# Fitting a helical minibinder to a LEA-2 domain protein

The starting design is a 63-residue minibinder that lays two helices against a mostly loop-built surface of its target, a late embryogenesis abundant protein LEA-2 subgroup domain-containing protein from the BOP clade.

Target sequence: MRPAPPSFSVNRLSVRNASAQRHAEVDYDFFLTAVNPNKVTALWYKDGGAARLLHRGTALAKAADVGTPEDGGVDAKDFNVLLRGGGGHATPKAVEKALGGSKKEAVALELAVEFPVQVHVGALAFAAKRLAVACEMRTAGLGKPVHIPSQKCRSSFGK

Starting binder sequence: MTEEKLKKAYREFKRAFRVLLDLYFSEDDELDEEEYRELREDLRNMYRHFREQVRKVLEEEES

Backbone model:
């Protein structure tokens, strides 16, 4: 019997243009919820992770050293992952229009996050393993608020 | 009751051991050197932890 990985979902996405200049710098602030389906174990999400955000294979933003709370033992855990983009990177036209306020186009987004996770059984902690999370979503524009009518997340433990 | 505390410790050991096996042997791939080192350390720590639990239960009975 394998330990099942936690289930993830995207609760909210906030998009901010941090510069007065058009799309010079963009912050993508994701709120995620992780649910641990295993009642025997607790998961401790360690520092040192990373995140990437893509649109149809094109990198939009990234984050290094993704921080998570180290509190284990809760069934559901909320995270905030802030990714920074812009700054001279080519922006696909659909994303550019959505950042400018267009809601005509559904924007496909792919969020990939990874972090070290320790599995705990009672007071016993095992060596950290890599957890990979991939969320595919479609948004209606990227204006405030960002609506996410569809999403699908997958997670898996690796080496 | 000392017996119930020992049975609880044994159940926790069985649970932990199954989780350990699942973490390292859930795939068909062979363990590499780092994974093998991690497994040995996890096994050592698990043994030490549950041996200490048993020791504490037996000492409580003496008091």
């Amino acid at each position: 019997m394998r330990p099942a990985p936690p289930s993830f979902s995207v609760n909210r996405l906030s998009v901010r243009n941090a510069s007065a200049q058009r799309h010079a710098e963009v912050d993508y602030d994701f709120f995620l919820t992780a649910v641990n389906p295993n009642k025997v174990t607790a998961l401790w999400y360690k520092d040192g992770g990373a995140a990437r955000l893509l649109h149809r294979g094109t990198a939009l933003a990234k984050a290094a050293d993704v921080g998570t709370p180290e509190d284990g033992g809760v069934d559901a855990k909320d995270f905030n992952v802030l990714l920074r983009g812009g700054g001279g990177h080519a922006t696909p036209k659909a994303v550019e229009k959505a950042l400018g306020g267009s809601k005509k186009e559904a924007v496909a987004l792919e969020l990939a996050v990874e972090f070290p996770v320790q599995v705990h059984v009672g007071a016993l902690a095992f060596a950290a393993k890599r957890l990979a999370v991939a969320c595919e979503m479609r948004t209606a524009g990227l204006g405030k608020p960002v609506h996410i009518p569809s999403q699908k997340c997958r997670s898996s433990f690796g080496k | 009751m000392t017996e119930e505390k020992l049975k609880k410790a044994y159940r926790e050991f069985k649970r932990a051991f199954r989780v350990l096996l699942d973490l390292y042997f859930s795939e068909d791939d062979e363990l590499d050197e780092e994974e093998y080192r991690e497994l040995r350390e996890d096994l050592r720590n698990m043994y030490r932890h549950f041996r200490e639990q048993v020791r504490k239960v037996l000492e409580e009975e003496e008091s």

Every structure and outcome described here is computed, and none has been measured.

On binder helix 1, Ala16, Val19, Leu20 and Leu23 cover a hydrophobic patch that includes target Val119, Val121 and Phe126, while binder Asp22 meets the start of the target chain. On helix 2, Met46, His49 and Phe50 gather around target Leu124. Both helices reach target Lys129, which forms a hydrogen bond with binder Tyr24 and a salt bridge with binder Glu38. Each step modifies the running best, initially this design, and is compared with it.

## Around target Phe126, Lys129 and Lys159

Step 1 makes E35M/D42H in helix 2, after which the predicted affinity is far lower. Binder Glu35 originally rests against target Lys159, and binder Asp42 touches target Phe126 while hydrogen bonding to the backbone of Ala127. The variant cannot be placed reliably on the target. Removing two acids near a lysine-bearing surface may be costly, but their effects cannot be separated. Neither substitution is kept.

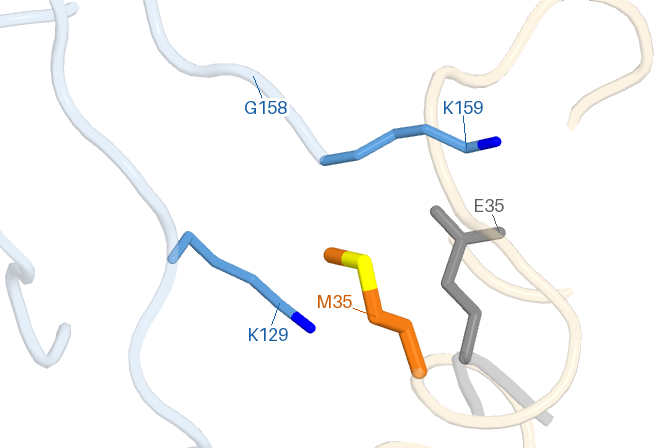
E35M overlaid on the earlier pose near target Lys129, Gly158 and Lys159, with the old side chain gray, the new one orange and target residues blue. Dashes in these pictures mark polar contacts in a single prediction; only those that persist from model to model count as bonds in the text.

In step 2, the L20F/E35V variant is predicted to associate much less readily than the running best. Binder Leu20, which lies against target Phe126, becomes a bulkier ring, and the acid beside target Lys159 becomes a short hydrophobic group. No dependable pose emerges, so crowding and lost charge attraction are only possible explanations. The pair is dropped.

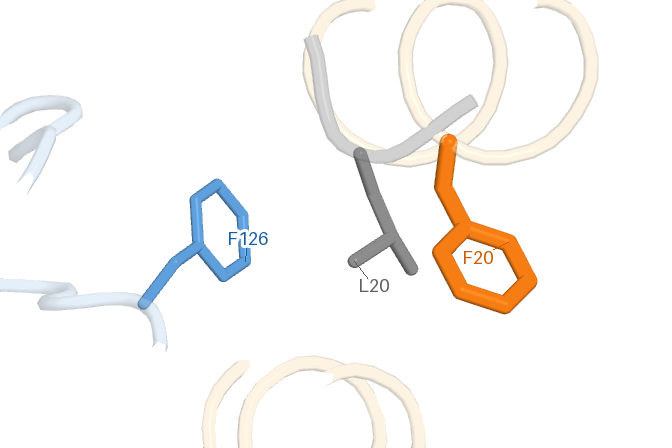
L20F overlaid on the earlier pose beside target Phe126.

Step 3, Y24D/M46T, produces much looser modelled binding than the running best. It removes the tyrosine that hydrogen bonds to target Lys129 and the methionine that touches target Leu124. Both replacements are shorter and may fail to reach these partners, although the bound arrangement is too uncertain to tell. The starting design stays.

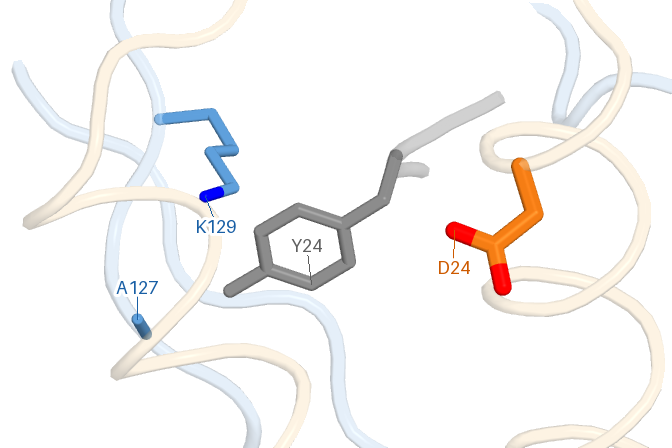
Y24D overlaid on the earlier pose near target Ala127 and Lys129.

## The target's N-terminal segment and the neighbouring patch

Step 4 puts S26G/D29L into the loop between the binder's helices, and the predicted effect is about neutral. Binder Ser26 leans on target Arg2, whereas glycine only grazes target Met1 and Arg2; binder Asp22 also loses touch with Arg2. Position 29 has no lasting target contact with either side chain. These loop positions appear to contribute little, and the pair is not adopted.

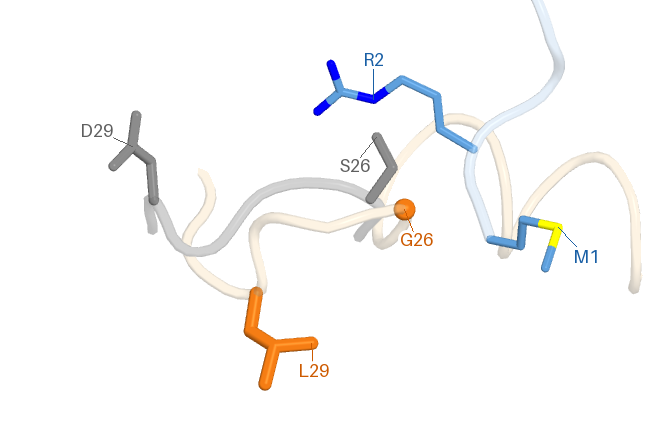
S26G/D29L with target Met1 and Arg2.

In step 5, the modelled complex with L23R/E38L is likely looser than with the running best. Binder Leu23 sits among target Pro3, Val119 and Phe126. Arginine keeps the Phe126 contact and hydrogen bonds to the target Ala127 backbone, but brings a positive charge close to target Lys129. That lysine also loses its salt bridge to binder Glu38 and its contacts with binder Tyr24. A new salt bridge from binder Glu27 to target Arg2 apparently cannot compensate, and the variant is set aside.

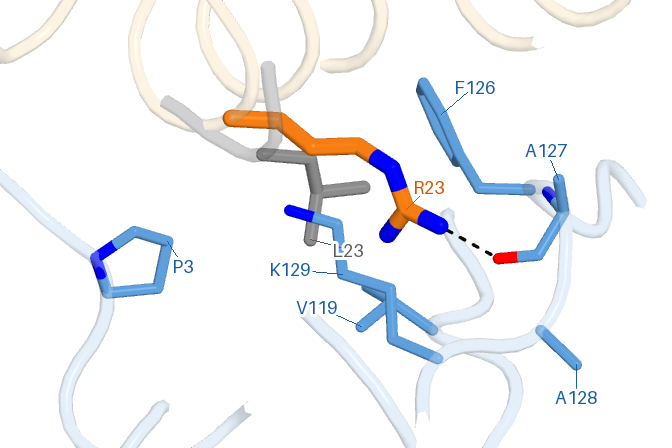
L23R among target Pro3, Val119, Phe126, Ala127 and Lys129.

Step 6, D22A/M46I, is computed to be affinity-reducing. Binder Asp22 hydrogen bonds to the backbone of target Met1 and lies along Met1, Arg2 and Pro3, of which alanine retains only Pro3. Binder residue 46 meanwhile shifts from target Leu124 to Phe126. Either the unreplaced contacts or the shift could be responsible, and both substitutions are discarded.

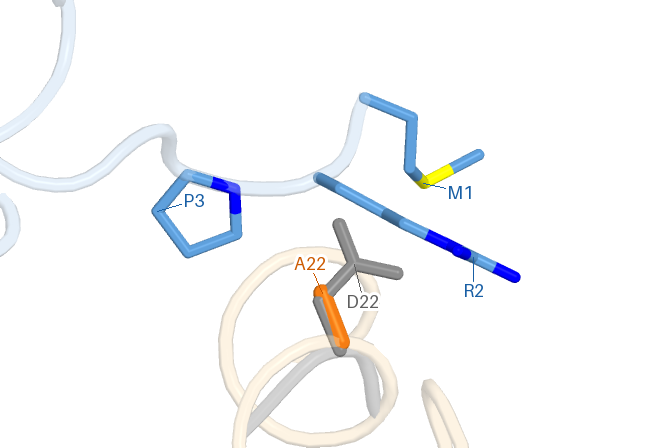
D22A beside target Met1, Arg2 and Pro3.

After S26N in step 7, the expected affinity is about the same. Asparagine rests on target Arg2 as serine does, and binder Asp42 adds a contact with target Ala127. This loop position again looks tolerant, and serine stays.

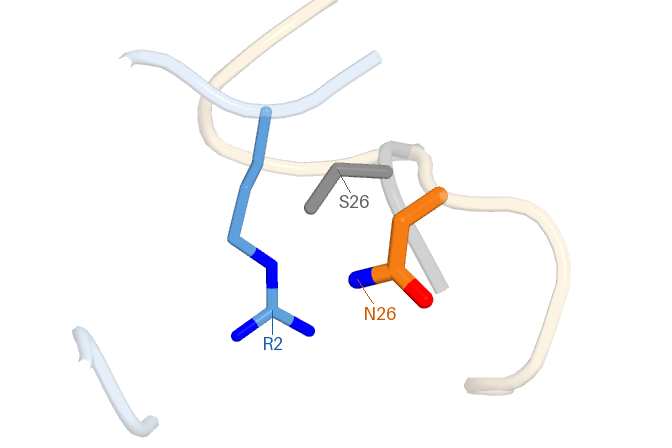
S26N beside target Arg2.

Step 8 tests L23K, and the variant is predicted to associate far less readily. The leucine's contacts with target Pro3, Val119 and Phe126 give way to an uncertain pose. This single substitution isolates position 23: a positive charge probably suits neither its hydrophobic surroundings nor nearby target Lys129. Leucine is retained.

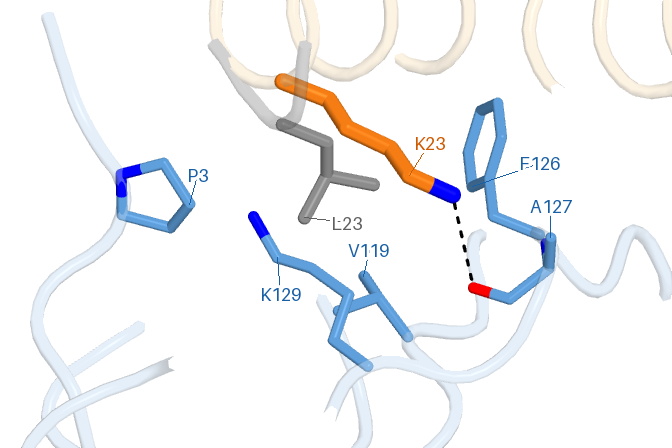
L23K with target Pro3, Val119, Phe126, Ala127 and Lys129.

Compared with the running best, R15Q/D22F in step 9 produces tighter predicted binding. Binder Gln15 touches target Val40 just as arginine does. Binder Phe22 gives up the hydrogen bond to target Met1 and spreads over target Pro3, Ala4, Pro5 and Phe157, while binder Leu23 trades Pro3 for Phe157. Aromatic rings fit well against prolines and other rings, which plausibly helps, though the glutamine may contribute too. Both substitutions are carried forward.

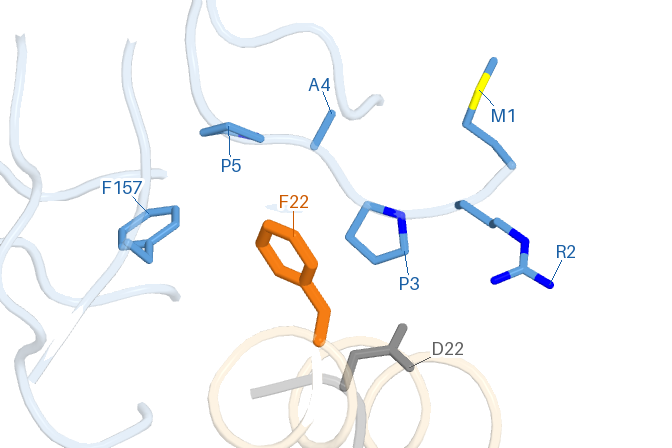
D22F with target Met1 through Pro5 and Phe157.

## Helix 2 and the target lysines

In step 10, the computed effect of E35R/E38R is strongly negative. Binder Glu35 lies against target Lys159, and binder Glu38 pairs with target Lys129. Arginines would face both lysines with like charges, so repulsion is a reasonable inference, although no trustworthy pose is available to show it. The glutamates remain.

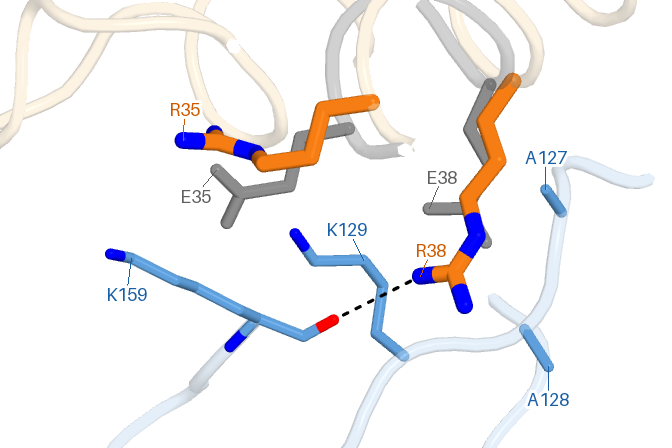
E35R/E38R near target Ala127, Ala128, Lys129 and Lys159.

With L20F/E38K in step 11, the complex is expected to be far looser. The substitutions enlarge the side chain against target Phe126 and reverse the charge facing target Lys129, and the binder finds no well-defined placement. This echoes steps 2 and 10 without isolating either position. The running best is unchanged.

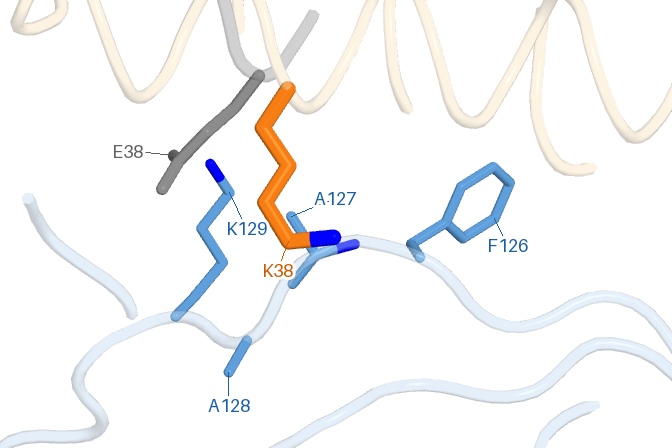
E38K overlaid on the earlier pose near target Phe126 through Lys129.

## The middle of helix 1

Step 12, V19A/F22I, is predicted to be strongly affinity-reducing. Binder Val19 reaches target Thr41, Val121 and Phe126, but alanine reaches only Phe126. Binder Ile22 keeps target Pro3 and Phe157 while losing Ala4 and Pro5. Shrinking both side chains probably leaves the interface underfilled, and the pair is rejected.

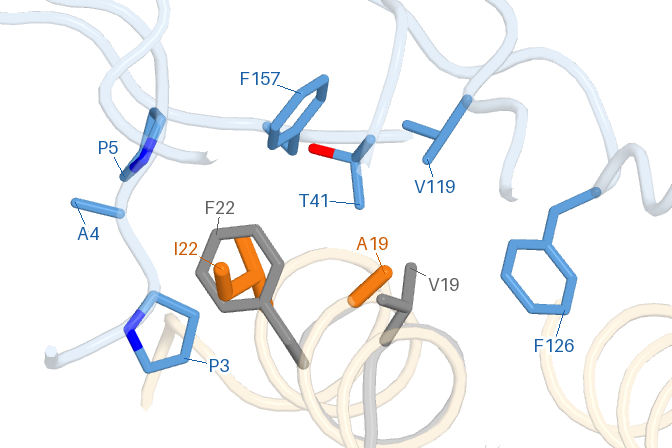
V19A/F22I with target Pro3, Ala4, Pro5, Thr41, Val119, Phe126 and Phe157.

After A16Y/F22W in step 13, the modelled affinity is far lower. Where binder Ala16 touches target Val121, tyrosine meets target Leu124 and Phe126 and hydrogen bonds to the Ala125 backbone. Binder Trp22 gains target Arg2 but loses Ala4 and Pro5. Binder Gln15, Leu23 and Met46 also part from target Val40, Phe157 and Leu124, respectively, suggesting that the added bulk disturbs the overall fit. Neither substitution is kept.

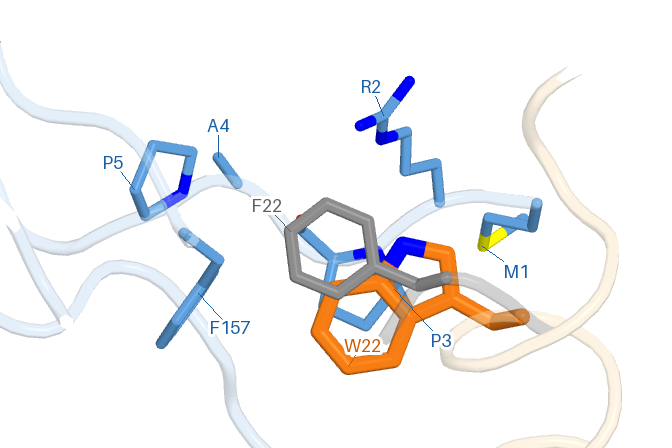
F22W with target Met1 through Pro5 and Phe157.

Step 14 tests V19W, and the variant is predicted to associate more readily. Tryptophan keeps valine's contacts with target Thr41, Val121 and Phe126, extends to Pro3, Asn38, Val119 and Phe157, and hydrogen bonds to Thr41. Binder Gln15 also gains a hydrogen bond to the target Met1 backbone. A broad ring bearing a polar NH seems well suited to this hydrophobic site with a threonine at its edge. V19W joins the running best.

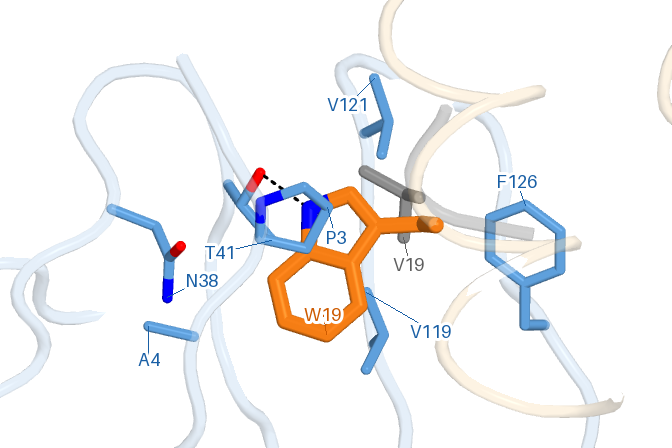
V19W among target Pro3, Asn38, Thr41, Val119, Val121 and Phe126.

## Both sides of the target's Phe126 loop

Step 15, R11K/D42M, produces tighter computed binding than the running best. Binder position 11 makes no stable target contact before or after. Binder Met42 gives up aspartate's hydrogen bond to the target Ala127 backbone, keeps Phe126 and adds Leu124. Binder Gln15 switches its hydrogen bonding from target Met1 to Thr41 and the Lys39 backbone, and binder Trp19 loses target Val121. Methionine plausibly suits this nonpolar loop, but its share is not isolated. Both substitutions are carried forward.

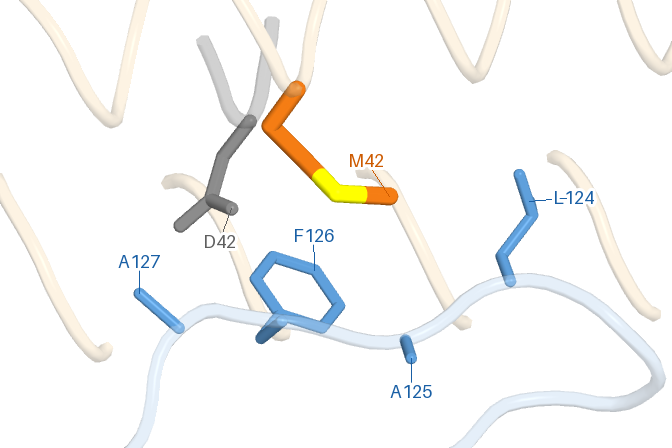
D42M beside target Leu124, Ala125, Phe126 and Ala127.

In step 16, the predicted effect of Y24L is strongly negative. Binder Tyr24 lies against target Lys129 and hydrogen bonds to it; with leucine, no convincing pose is found. Leucine offers neither a ring nor a hydroxyl, and one or both probably matter here. Tyrosine stays.

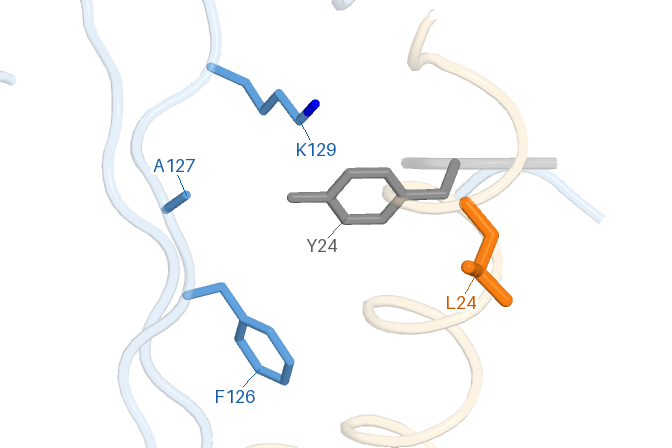
Y24L near target Phe126, Ala127 and Lys129.

In step 17, the modelled complex with W19V/F22Y is likely looser. Binder Val19 touches target Val119, Val121 and Phe126 but lacks tryptophan's wider reach and its hydrogen bond to target Thr41. Binder Tyr22 touches target Pro3 and Phe157, where Phe22 by now touches only Pro3, and binder Gln15 loses its hydrogen bonds to the target. The result agrees with step 14, though the tyrosine's own effect is unknown. The pair is not adopted.

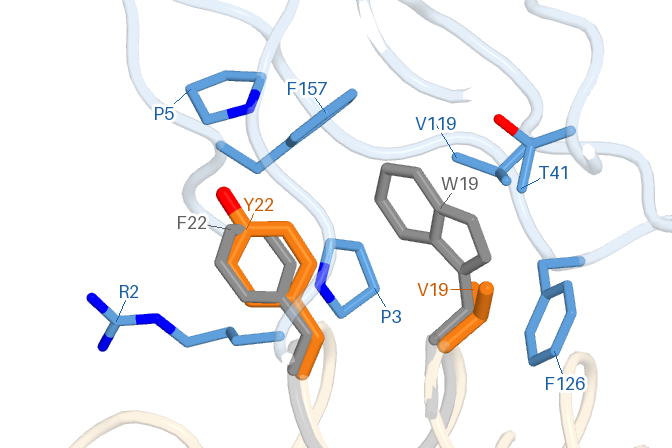
W19V/F22Y with target Pro3, Thr41, Val119, Phe126 and Phe157.

## The interface as a whole

The overall best is the design from step 15, which carries R11K/R15Q/V19W/D22F/D42M. Its interface is modelled with confidence, and it is predicted to bind far better than the starting design.

Final binder sequence: MTEEKLKKAYKEFKQAFRWLLFLYFSEDDELDEEEYRELREMLRNMYRHFREQVRKVLEEEES

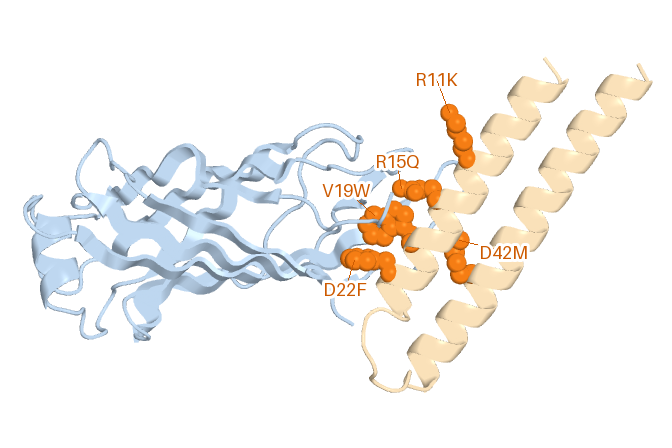
The final complex, with the target pale blue, the binder pale orange and side chains that differ from the start as orange spheres.

The predictions favor a well-filled hydrophobic centre. Binder position 19 does best with tryptophan, which spans the patch around target Phe126 and hydrogen bonds to target Thr41, supported by leucine at binder position 23. On the less direct evidence of paired substitutions, they also favor binder Gln15, a small Ala16, Leu20, Phe22 against target Pro3, and Met42 and Met46 against target Leu124. At the edge, they favor binder Tyr24 and Glu38 facing target Lys129, with binder Glu35 near target Lys159. The binder's loop positions 26 and 29 appear to matter little.

The changes the predictions disfavor in the binder are positive charge at position 23, 35 or 38, loss of Tyr24, shrinking positions 19 and 22 together, and enlarging positions 16 and 22 together.